# Substitutions in a minibinder against a bacterial oxidoreductase

The target is a bacterial aryl-alcohol dehydrogenase-like predicted oxidoreductase.

Target sequence: MFRRYLEAGGNFINTADVYAAGNSEELLGTLIRETDSRDRLVVATKFSMATQPGNPNGGGNGRKHLLAALDGSLRRLQTDYVDLYLLHAWDTMTPMEEVLSTFDTVVRAGKARAVGLSNVPAWYAAKAQMLAQARGWEPVTALELEYSLITRQIEPSTFRPRWMAAWG

Starting binder sequence: SEEEEERERIRRMLIRAIRIVEMAMLGLALIAIPIFKKLEEEERKTKDPKKKEELAEMQEELLEFALSIMDPLEKLLEKLFEMIRRA

In silico complex, binder last:
């Protein structure tokens, strides 16, 4: 499967640290090493979700978890960088400046080439872009929304919060 | 029941209020972002160090003003979500 994807010209891999309890990243890391394909691939991964049951710092968007999760992802992927690192879900607790400042840190350290947000409200994404711009931090260059909200021209270009649909 | 219908009316009012607050926050950011981009571009282009400092100060002042509006709206949003959970 993976070799055929590469032979067909596929170059984008989108995963997350919680997929198959980390086994998705480990498998991809092995495949990338065996095919010597790292330099031709765009690798995106995500954090936020709990990856260590029972550890209160094993999830969320705070600096400690973000840094540890990225190092774990790099280890499992067997690479010293990812092309895109995404906040997987808004945790509602972490100050936005802490997230953006930590994103800037990991980009400056060379551990991520770009950073992005997934499954956040439109106002959160807009405020994050404004704040990163104003502070001179690494810009947020990617938004990943639920596929049905992003791919529909007849729906708003910004996503609708899922909780609003559940109330309606 | 009549009590359940009233709770549903209250929830719908709170949902509308949440949507309005979210639209206001989005609109403010959409106004501010192009202004920040322009000020940062002008700061980068100018060679006069005094003008550079003035442009940087304008960016910081705009940010402080934008956050002075955004932060209370964000707190209002948190309160509205709390009220929905209680209703």
């Amino acid at each position: 499967m993976f070799r055929r994807y590469l032979e067909a010209g596929g170059n984008f891999i989108n995963t997350a640290d919680v997929y198959a309890a980390g086994n998705s990243e480990e498998l991809l890391g092995t495949l990338i090493r065996e095919t010597d394909s790292r330099d031709r691939l765009v690798v995106a991964t995500k954090f936020s979700m709990a990856t260590q049951p029972g550890n209160p710092n094993g999830g969320g968007n705070g600096r400690k978890h973000l840094l540890a999760a990225l190092d774990g992802s790099l280890r499992r992927l067997q690479t010293d960088y990812v092309d895109l690192y995404l906040l997987h879900a808004w945790d509602t607790m972490t100050p936005m400046e802490e997230v953006l400042s930590t994103f800037d840190t990991v980009v400056r350290a060379g551990k991520a080439r770009a950073v992005g947000l997934s499954n956040v409200p439109a106002w959160y994404a807009a405020k994050a872009q404004m704040l990163a711009q104003a502070r001179g931090w690494e810009p947020v260059t990617a938004l990943e929304l639920e596929y049905s909200l992003i791919t529909r021209q007849i729906e708003p270009s910004t996503f609708r919060p899922r909780w609003m649909a559940a109330w309606g | 029941s009549e009590e359940e219908e009233e709770r549903e009316r209250i929830r719908r009012m709170l949902i509308r209020a949440i949507r309005i607050v979210e639209m206001a926050m989005l609109g403010l950011a959409l106004i501010a972002i192009p202004i920040f981009k322009k000020l940062e571009e002008e700061e980068r282009k100018t060679k006069d160090p005094k003008k550079k400092e003035e442009l940087a100060e304008m960016q910081e002042e705009l940010l402080e003003f934008a956050l002075s509006i955004m932060d209370p709206l964000e707190k209002l949003l948190e309160k509205l979500f709390e009220m929905i959970r209680r209703a």

Every structure and binding outcome here is computed rather than measured.

## E22R + E60R

Q: In the starting binder, our first working design, Glu22 rests against target Trp123 and Glu60 forms a salt bridge with target Arg135. Is E22R + E60R worth synthesizing for tighter binding?

A: No, it is predicted to bind far worse, with no reliable placement on the target. Arg60 would face another positive charge, so repulsion is plausible, though Arg22 may contribute.

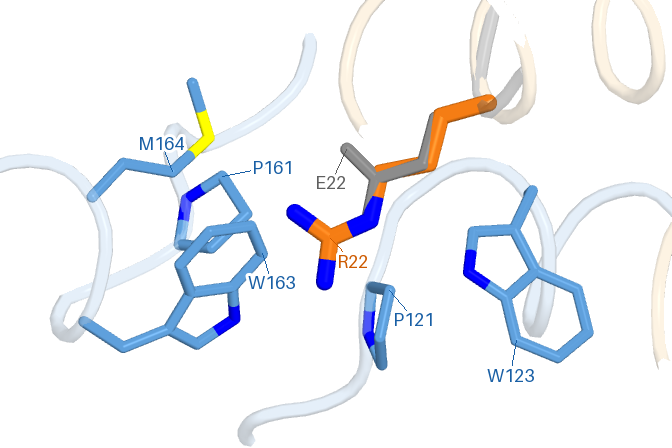
E22R on the earlier pose near target Pro121 and Trp123, with the old side chain gray, the new one orange and target residues blue. These views use one predicted model apiece and draw its polar contacts as dashes; only those that persist from model to model count as bonds in the text.

## E60F + L63D

Q: Beside the Glu60 salt bridge, binder Leu63 lies against target Leu131 and Ala134. Does E60F + L63D cost us anything?

A: Yes, predicted binding falls sharply, and no dependable complex emerges. Phenylalanine cannot form the salt bridge, and aspartate brings charge to a nonpolar patch. Either could explain the loss.

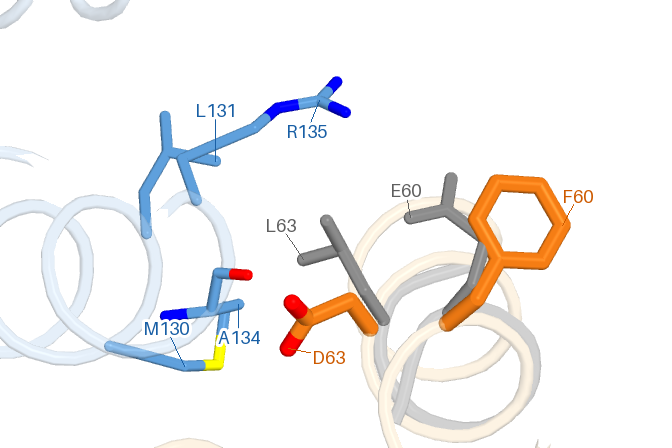
E60F + L63D on the earlier pose, with target Leu131, Ala134 and Arg135.

## I15M + E74I

Q: Binder Ile15 has no steady target contact, while Glu74 leans on target Trp123 and forms a salt bridge with Lys127. Should we worry about I15M + E74I?

A: Yes, binding is predicted to worsen greatly, and the pose becomes uncertain. Isoleucine cannot pair with the lysine's charge, making E74I the likelier cause.

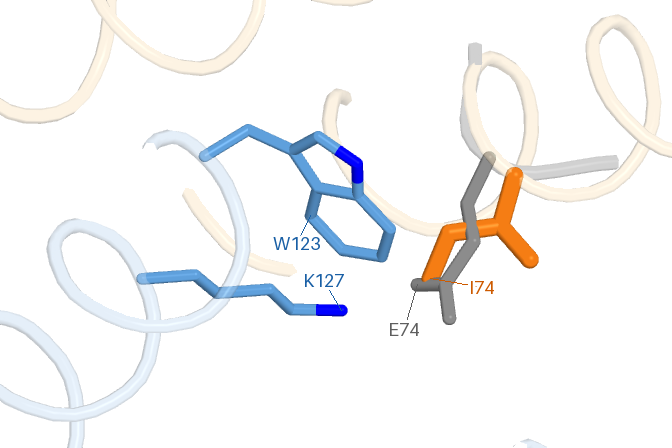
E74I on the earlier pose, with target Trp123 and Lys127.

## E22K + D71R + E74S + L77I

Q: Binder Glu22, Glu74 and Leu77 touch target Trp123, and binder Asp71 and Glu74 pair with target Lys127. What happens with E22K + D71R + E74S + L77I?

A: Modelled binding gets much weaker, leaving no trustworthy pose. The lysine loses both acidic partners and may be repelled by Arg71, although we cannot separate the four substitutions.

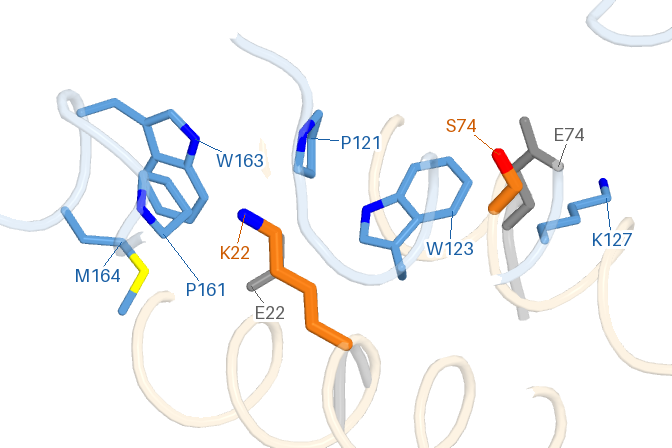
E22K and E74S on the earlier pose, near target Trp123 and Lys127.

## E40A + E74R

Q: Binder Glu40 grazes target Gln133, and Glu74 meets target Trp123 and Lys127. Is E40A + E74R worth making?

A: No, it is expected to bind far worse, and its placement is unresolved. Reversing the charge at position 74 probably turns attraction to the lysine into repulsion.

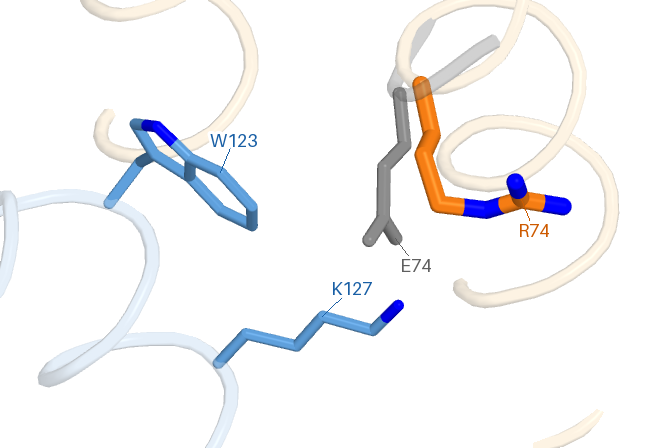
E74R on the earlier pose, beside target Trp123 and Lys127.

## E22I + A29V

Q: Binder Glu22 contacts target Trp123, and binder Ala29 sits against target Ala126. Do we give up any binding with E22I + A29V?

A: Yes, the predicted loss is large, with no convincing pose. Two facing alanines suggest a close fit that valine could crowd. Both new residues also branch near the backbone, which generally suits helices less well.

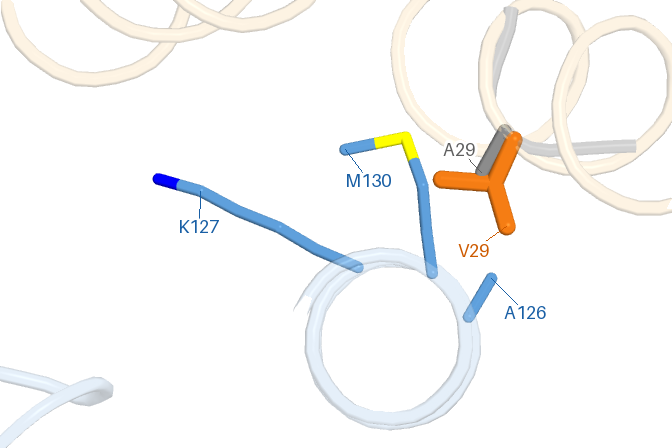
A29V on the earlier pose, with target Ala126, Lys127 and Met130.

## R19L + E22S + L63V + I84K

Q: Binder Arg19 and Ile84 lack steady target contacts, while Glu22 touches target Trp123 and Leu63 touches target Leu131 and Ala134. Is R19L + E22S + L63V + I84K cause for concern?

A: Yes, computed binding is far worse, and the binder cannot be placed reliably. Serine and valine may be too short to keep the packing, though the other substitutions could matter too.

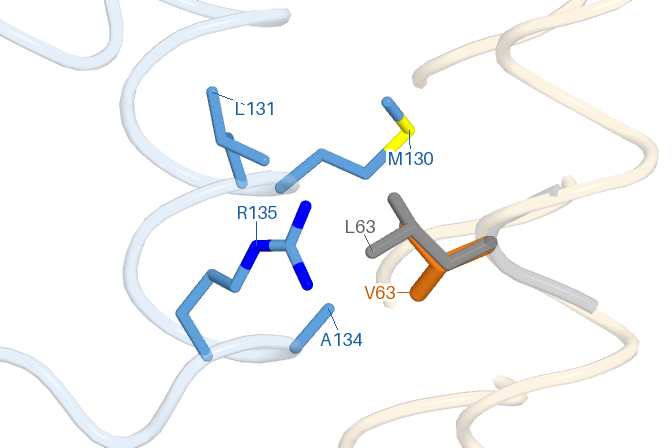
L63V on the earlier pose, near target Met130, Leu131 and Ala134.

## E40Q + L62T

Q: Binder Glu40 only brushes target Gln133, and binder Leu62 has no steady target contact. What happens if we go with E40Q + L62T?

A: Predicted binding improves, and this becomes the working design. Gln40 hydrogen-bonds to target Gln133, including its backbone, while Thr62 stays out of contact. Unlike charged glutamate, glutamine can donate a hydrogen bond to a backbone carbonyl. That may explain the gain, though neither substitution is tested alone.

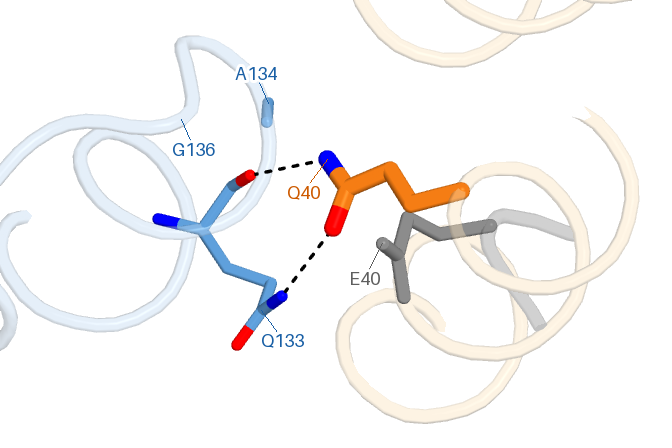
E40Q with target Gln133, Ala134 and Gly136.

## I15V + E22W + F36M + Q59V

Q: In the new working design, Ile15 has no steady target contact and Glu22 meets target Trp123. Binder Phe36 rests on target Ala134, which binder Gln59 grazes. Is I15V + E22W + F36M + Q59V worth synthesizing?

A: No, it is predicted to bind worse. Trp22 reaches target Trp123, Leu149 and Ile150, and Val15 skims target Ile150 and Ile154. Met36 touches target Met130, Gln133 and Ala134, and Val59 also meets that alanine. Target Met130 gains binder Ala29 and Leu63 but loses Ala32, while binder Leu67 settles against target Lys127. These broader contacts do not explain the decline.

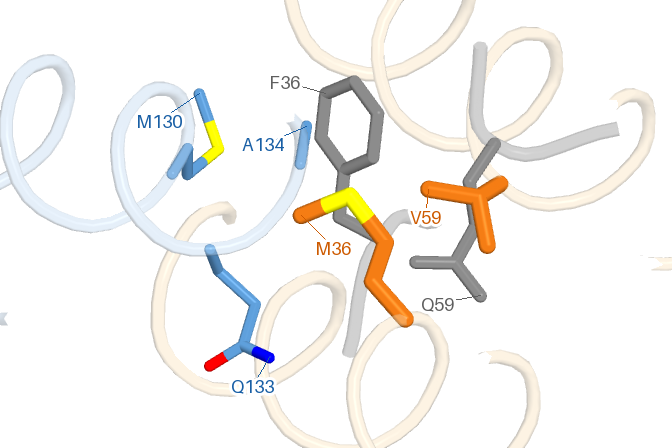
F36M and Q59V with target Met130, Gln133 and Ala134.

## F36S + Q40Y

Q: Binder Phe36 lies against target Ala134, and Gln40 hydrogen-bonds to target Gln133. Does F36S + Q40Y cost us anything?

A: Yes, much predicted binding is lost. The pose shifts, Ser36 only grazes target Gln133, and Tyr40 finds no steady partner. Binder Ala32 and Ala66 leave target Met130 as Ala29 and Leu63 meet it, and Leu63 replaces Lys37 against target Gln133. Losing nonpolar bulk and hydrogen bonds together probably loosens this end of the interface.

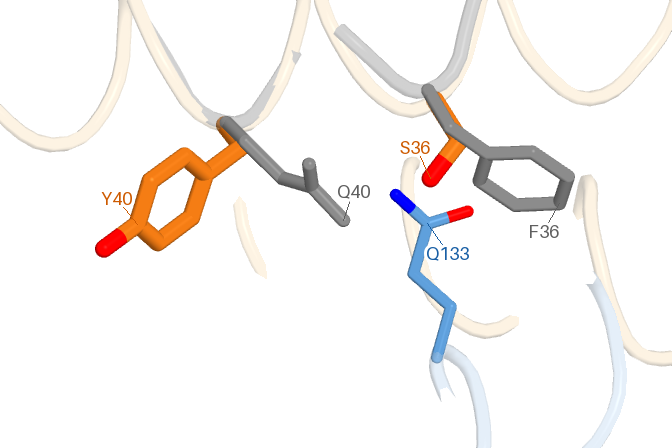
F36S + Q40Y near target Gln133, with the old binder laid onto the new pose.

## E22M + E74I

Q: Binder Glu22 and Glu74 both touch target Trp123, and Glu74 pairs with target Lys127. Should E22M + E74I worry us?

A: Yes, binding is predicted to deteriorate badly, with no credible pose. Nonpolar side chains can suit a tryptophan, but here they apparently cannot make up for the lost salt bridge.

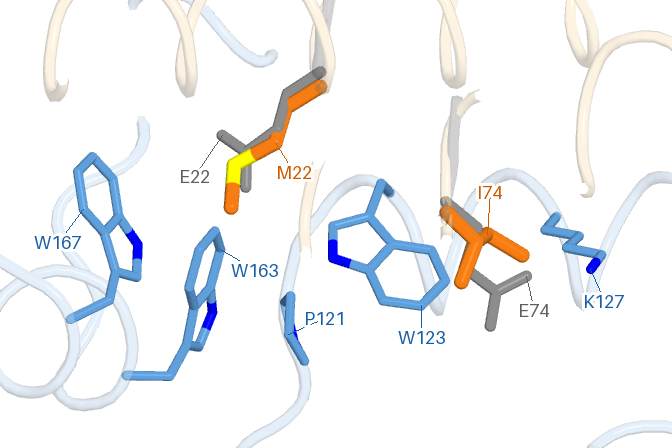
E22M + E74I on the earlier pose, near target Trp123 and Lys127.

## R11L + I18L + K37R + L67N

Q: Binder Arg11 and Ile18 lack steady target contacts, Lys37 lies along target Gln133, and Leu67 brushes target Lys127 and Met130. What does R11L + I18L + K37R + L67N do to binding?

A: Modelled binding weakens greatly, and the arrangement is uncertain. Polar asparagine may suit neither the helix nor the nearby methionine, but it is only one of four suspects.

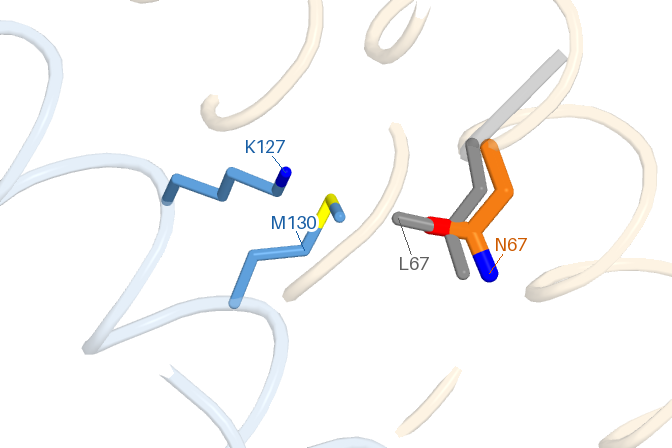
L67N on the earlier pose, with target Lys127 and Met130.

## R19Q + E74L

Q: Binder Arg19 makes no lasting target contact, while Glu74 engages target Trp123 and Lys127. Is R19Q + E74L worth making for tighter binding?

A: No, expected binding is far worse, again without a reliable pose. Leucine is comfortable in helices, so the missing negative charge looks like the common thread among the substitutions at position 74.

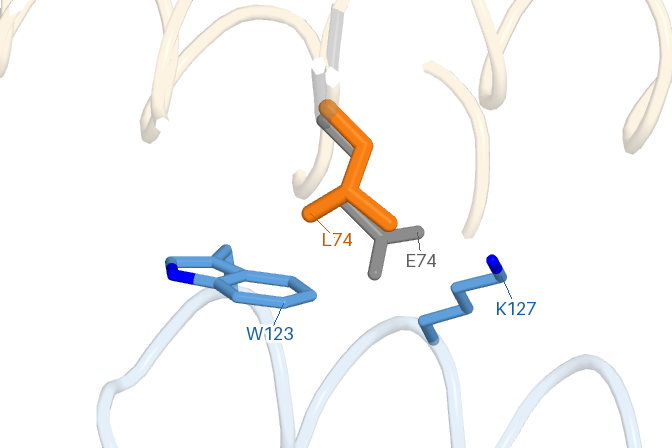
E74L on the earlier pose, with target Trp123 and Lys127.

## L26R + F36I

Q: In the working design, Leu26 just reaches target Ala126, and Phe36 rests on target Ala134. Does L26R + F36I cost us any binding?

A: No, it gains predicted binding and becomes the working design. Arg26 lies against target Ala122, Trp123 and Ala126, and Ile36 against target Gln133 and Ala134. Binder Ala29, Leu63 and Leu67 also close in on target Met130. Arginine's long side chain and the smaller isoleucine may together let the helices sit more snugly.

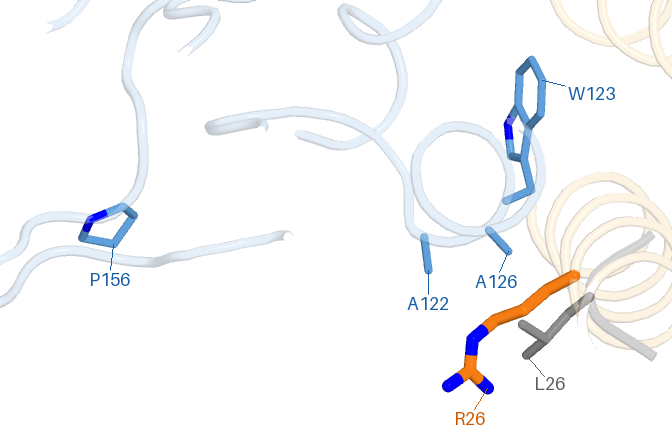
L26R with target Ala122, Trp123 and Ala126.

## M25L + P34A + K79R + F81I

Q: Binder Met25 touches target Trp123, while binder Pro34, Lys79 and Phe81 have no steady target contacts. Should we be uneasy about M25L + P34A + K79R + F81I?

A: No, binding is predicted to improve, and all four substitutions join the working design. Leu25 keeps the tryptophan contact, and the other three still lack steady partners. Binder Glu74 adds packing against target Lys127, but Asp71 loses its salt bridge there and Ala66 leaves target Met130. The contacts do not clearly explain the gain. Replacing a proline within the first helix may stabilize it.

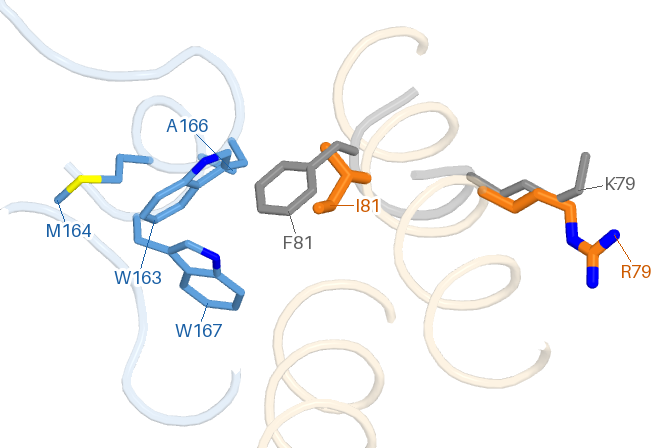
K79R and F81I with target Trp163, Met164 and Trp167.

## A29F + A32I

Q: Binder Ala29 sits against target Ala126 and Met130, and binder Ala32 touches the same methionine. What happens with A29F + A32I?

A: Predicted binding gets much weaker, so the working design stays. Phe29 contacts target Ala126, Lys127 and Met130, and Ile32 still meets Met130. However, binder Leu67 and Met70 lose that methionine, and Met70 also loses target Lys127. The added bulk probably displaces the second helix's packing.

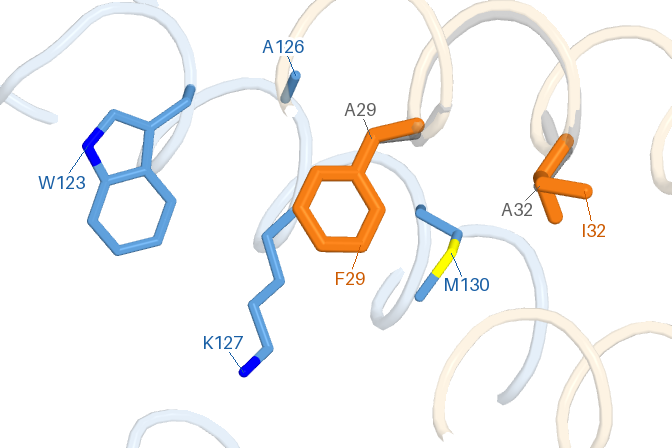
A29F + A32I near target Ala126, Lys127 and Met130, with the old binder laid onto the new pose.

## What this target wants from a binder

The best design overall carries M25L + L26R + P34A + F36I + E40Q + L62T + K79R + F81I. It is predicted to bind far better than the start, with a confidently modelled interface.

Final binder sequence: SEEEEERERIRRMLIRAIRIVEMALRGLALIAIAIIKKLQEEERKTKDPKKKEELAEMQEETLEFALSIMDPLEKLLERLIEMIRRA

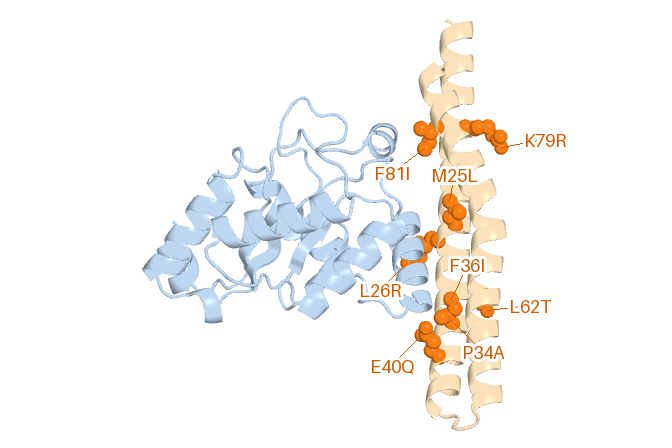
The final complex, with the target pale blue, the binder pale orange and side chains that differ from the start as orange spheres.

The predictions favor two binder helices lying along the target's helical stretch from Ala122 to Arg135. Because substitutions always come in groups, each preference for a single position is an inference.

In the middle, they favor a nonpolar cradle for target Met130, made of small binder Ala29 and Ala32 and larger Ile33, Leu63, Leu67 and Met70. At one end, target Trp123 takes side chains long enough to lie against it: binder Glu22, Leu25, Arg26, Glu74 and Leu77. At the other, binder Ile36 covers target Gln133 and Ala134, while binder Lys37 rests on that glutamine and Gln40 hydrogen-bonds to it. Away from the contacts, alanine may serve better than proline at binder position 34.

The predictions also favor acidic partners for the target's positive charges, with binder Glu74 facing Lys127 and binder Glu60 facing Arg135. The salt bridge from binder Asp71 appears dispensable.

They disfavor designs that replace Glu22, Glu60 or Glu74, enlarge Ala29, shorten Leu63, put polar residues at 63 or 67, or give up the packing at 36 together with the hydrogen bonds at 40. Extra contacts alone do not ensure better predicted binding, so added bulk is best avoided where it could keep either helix from target Met130.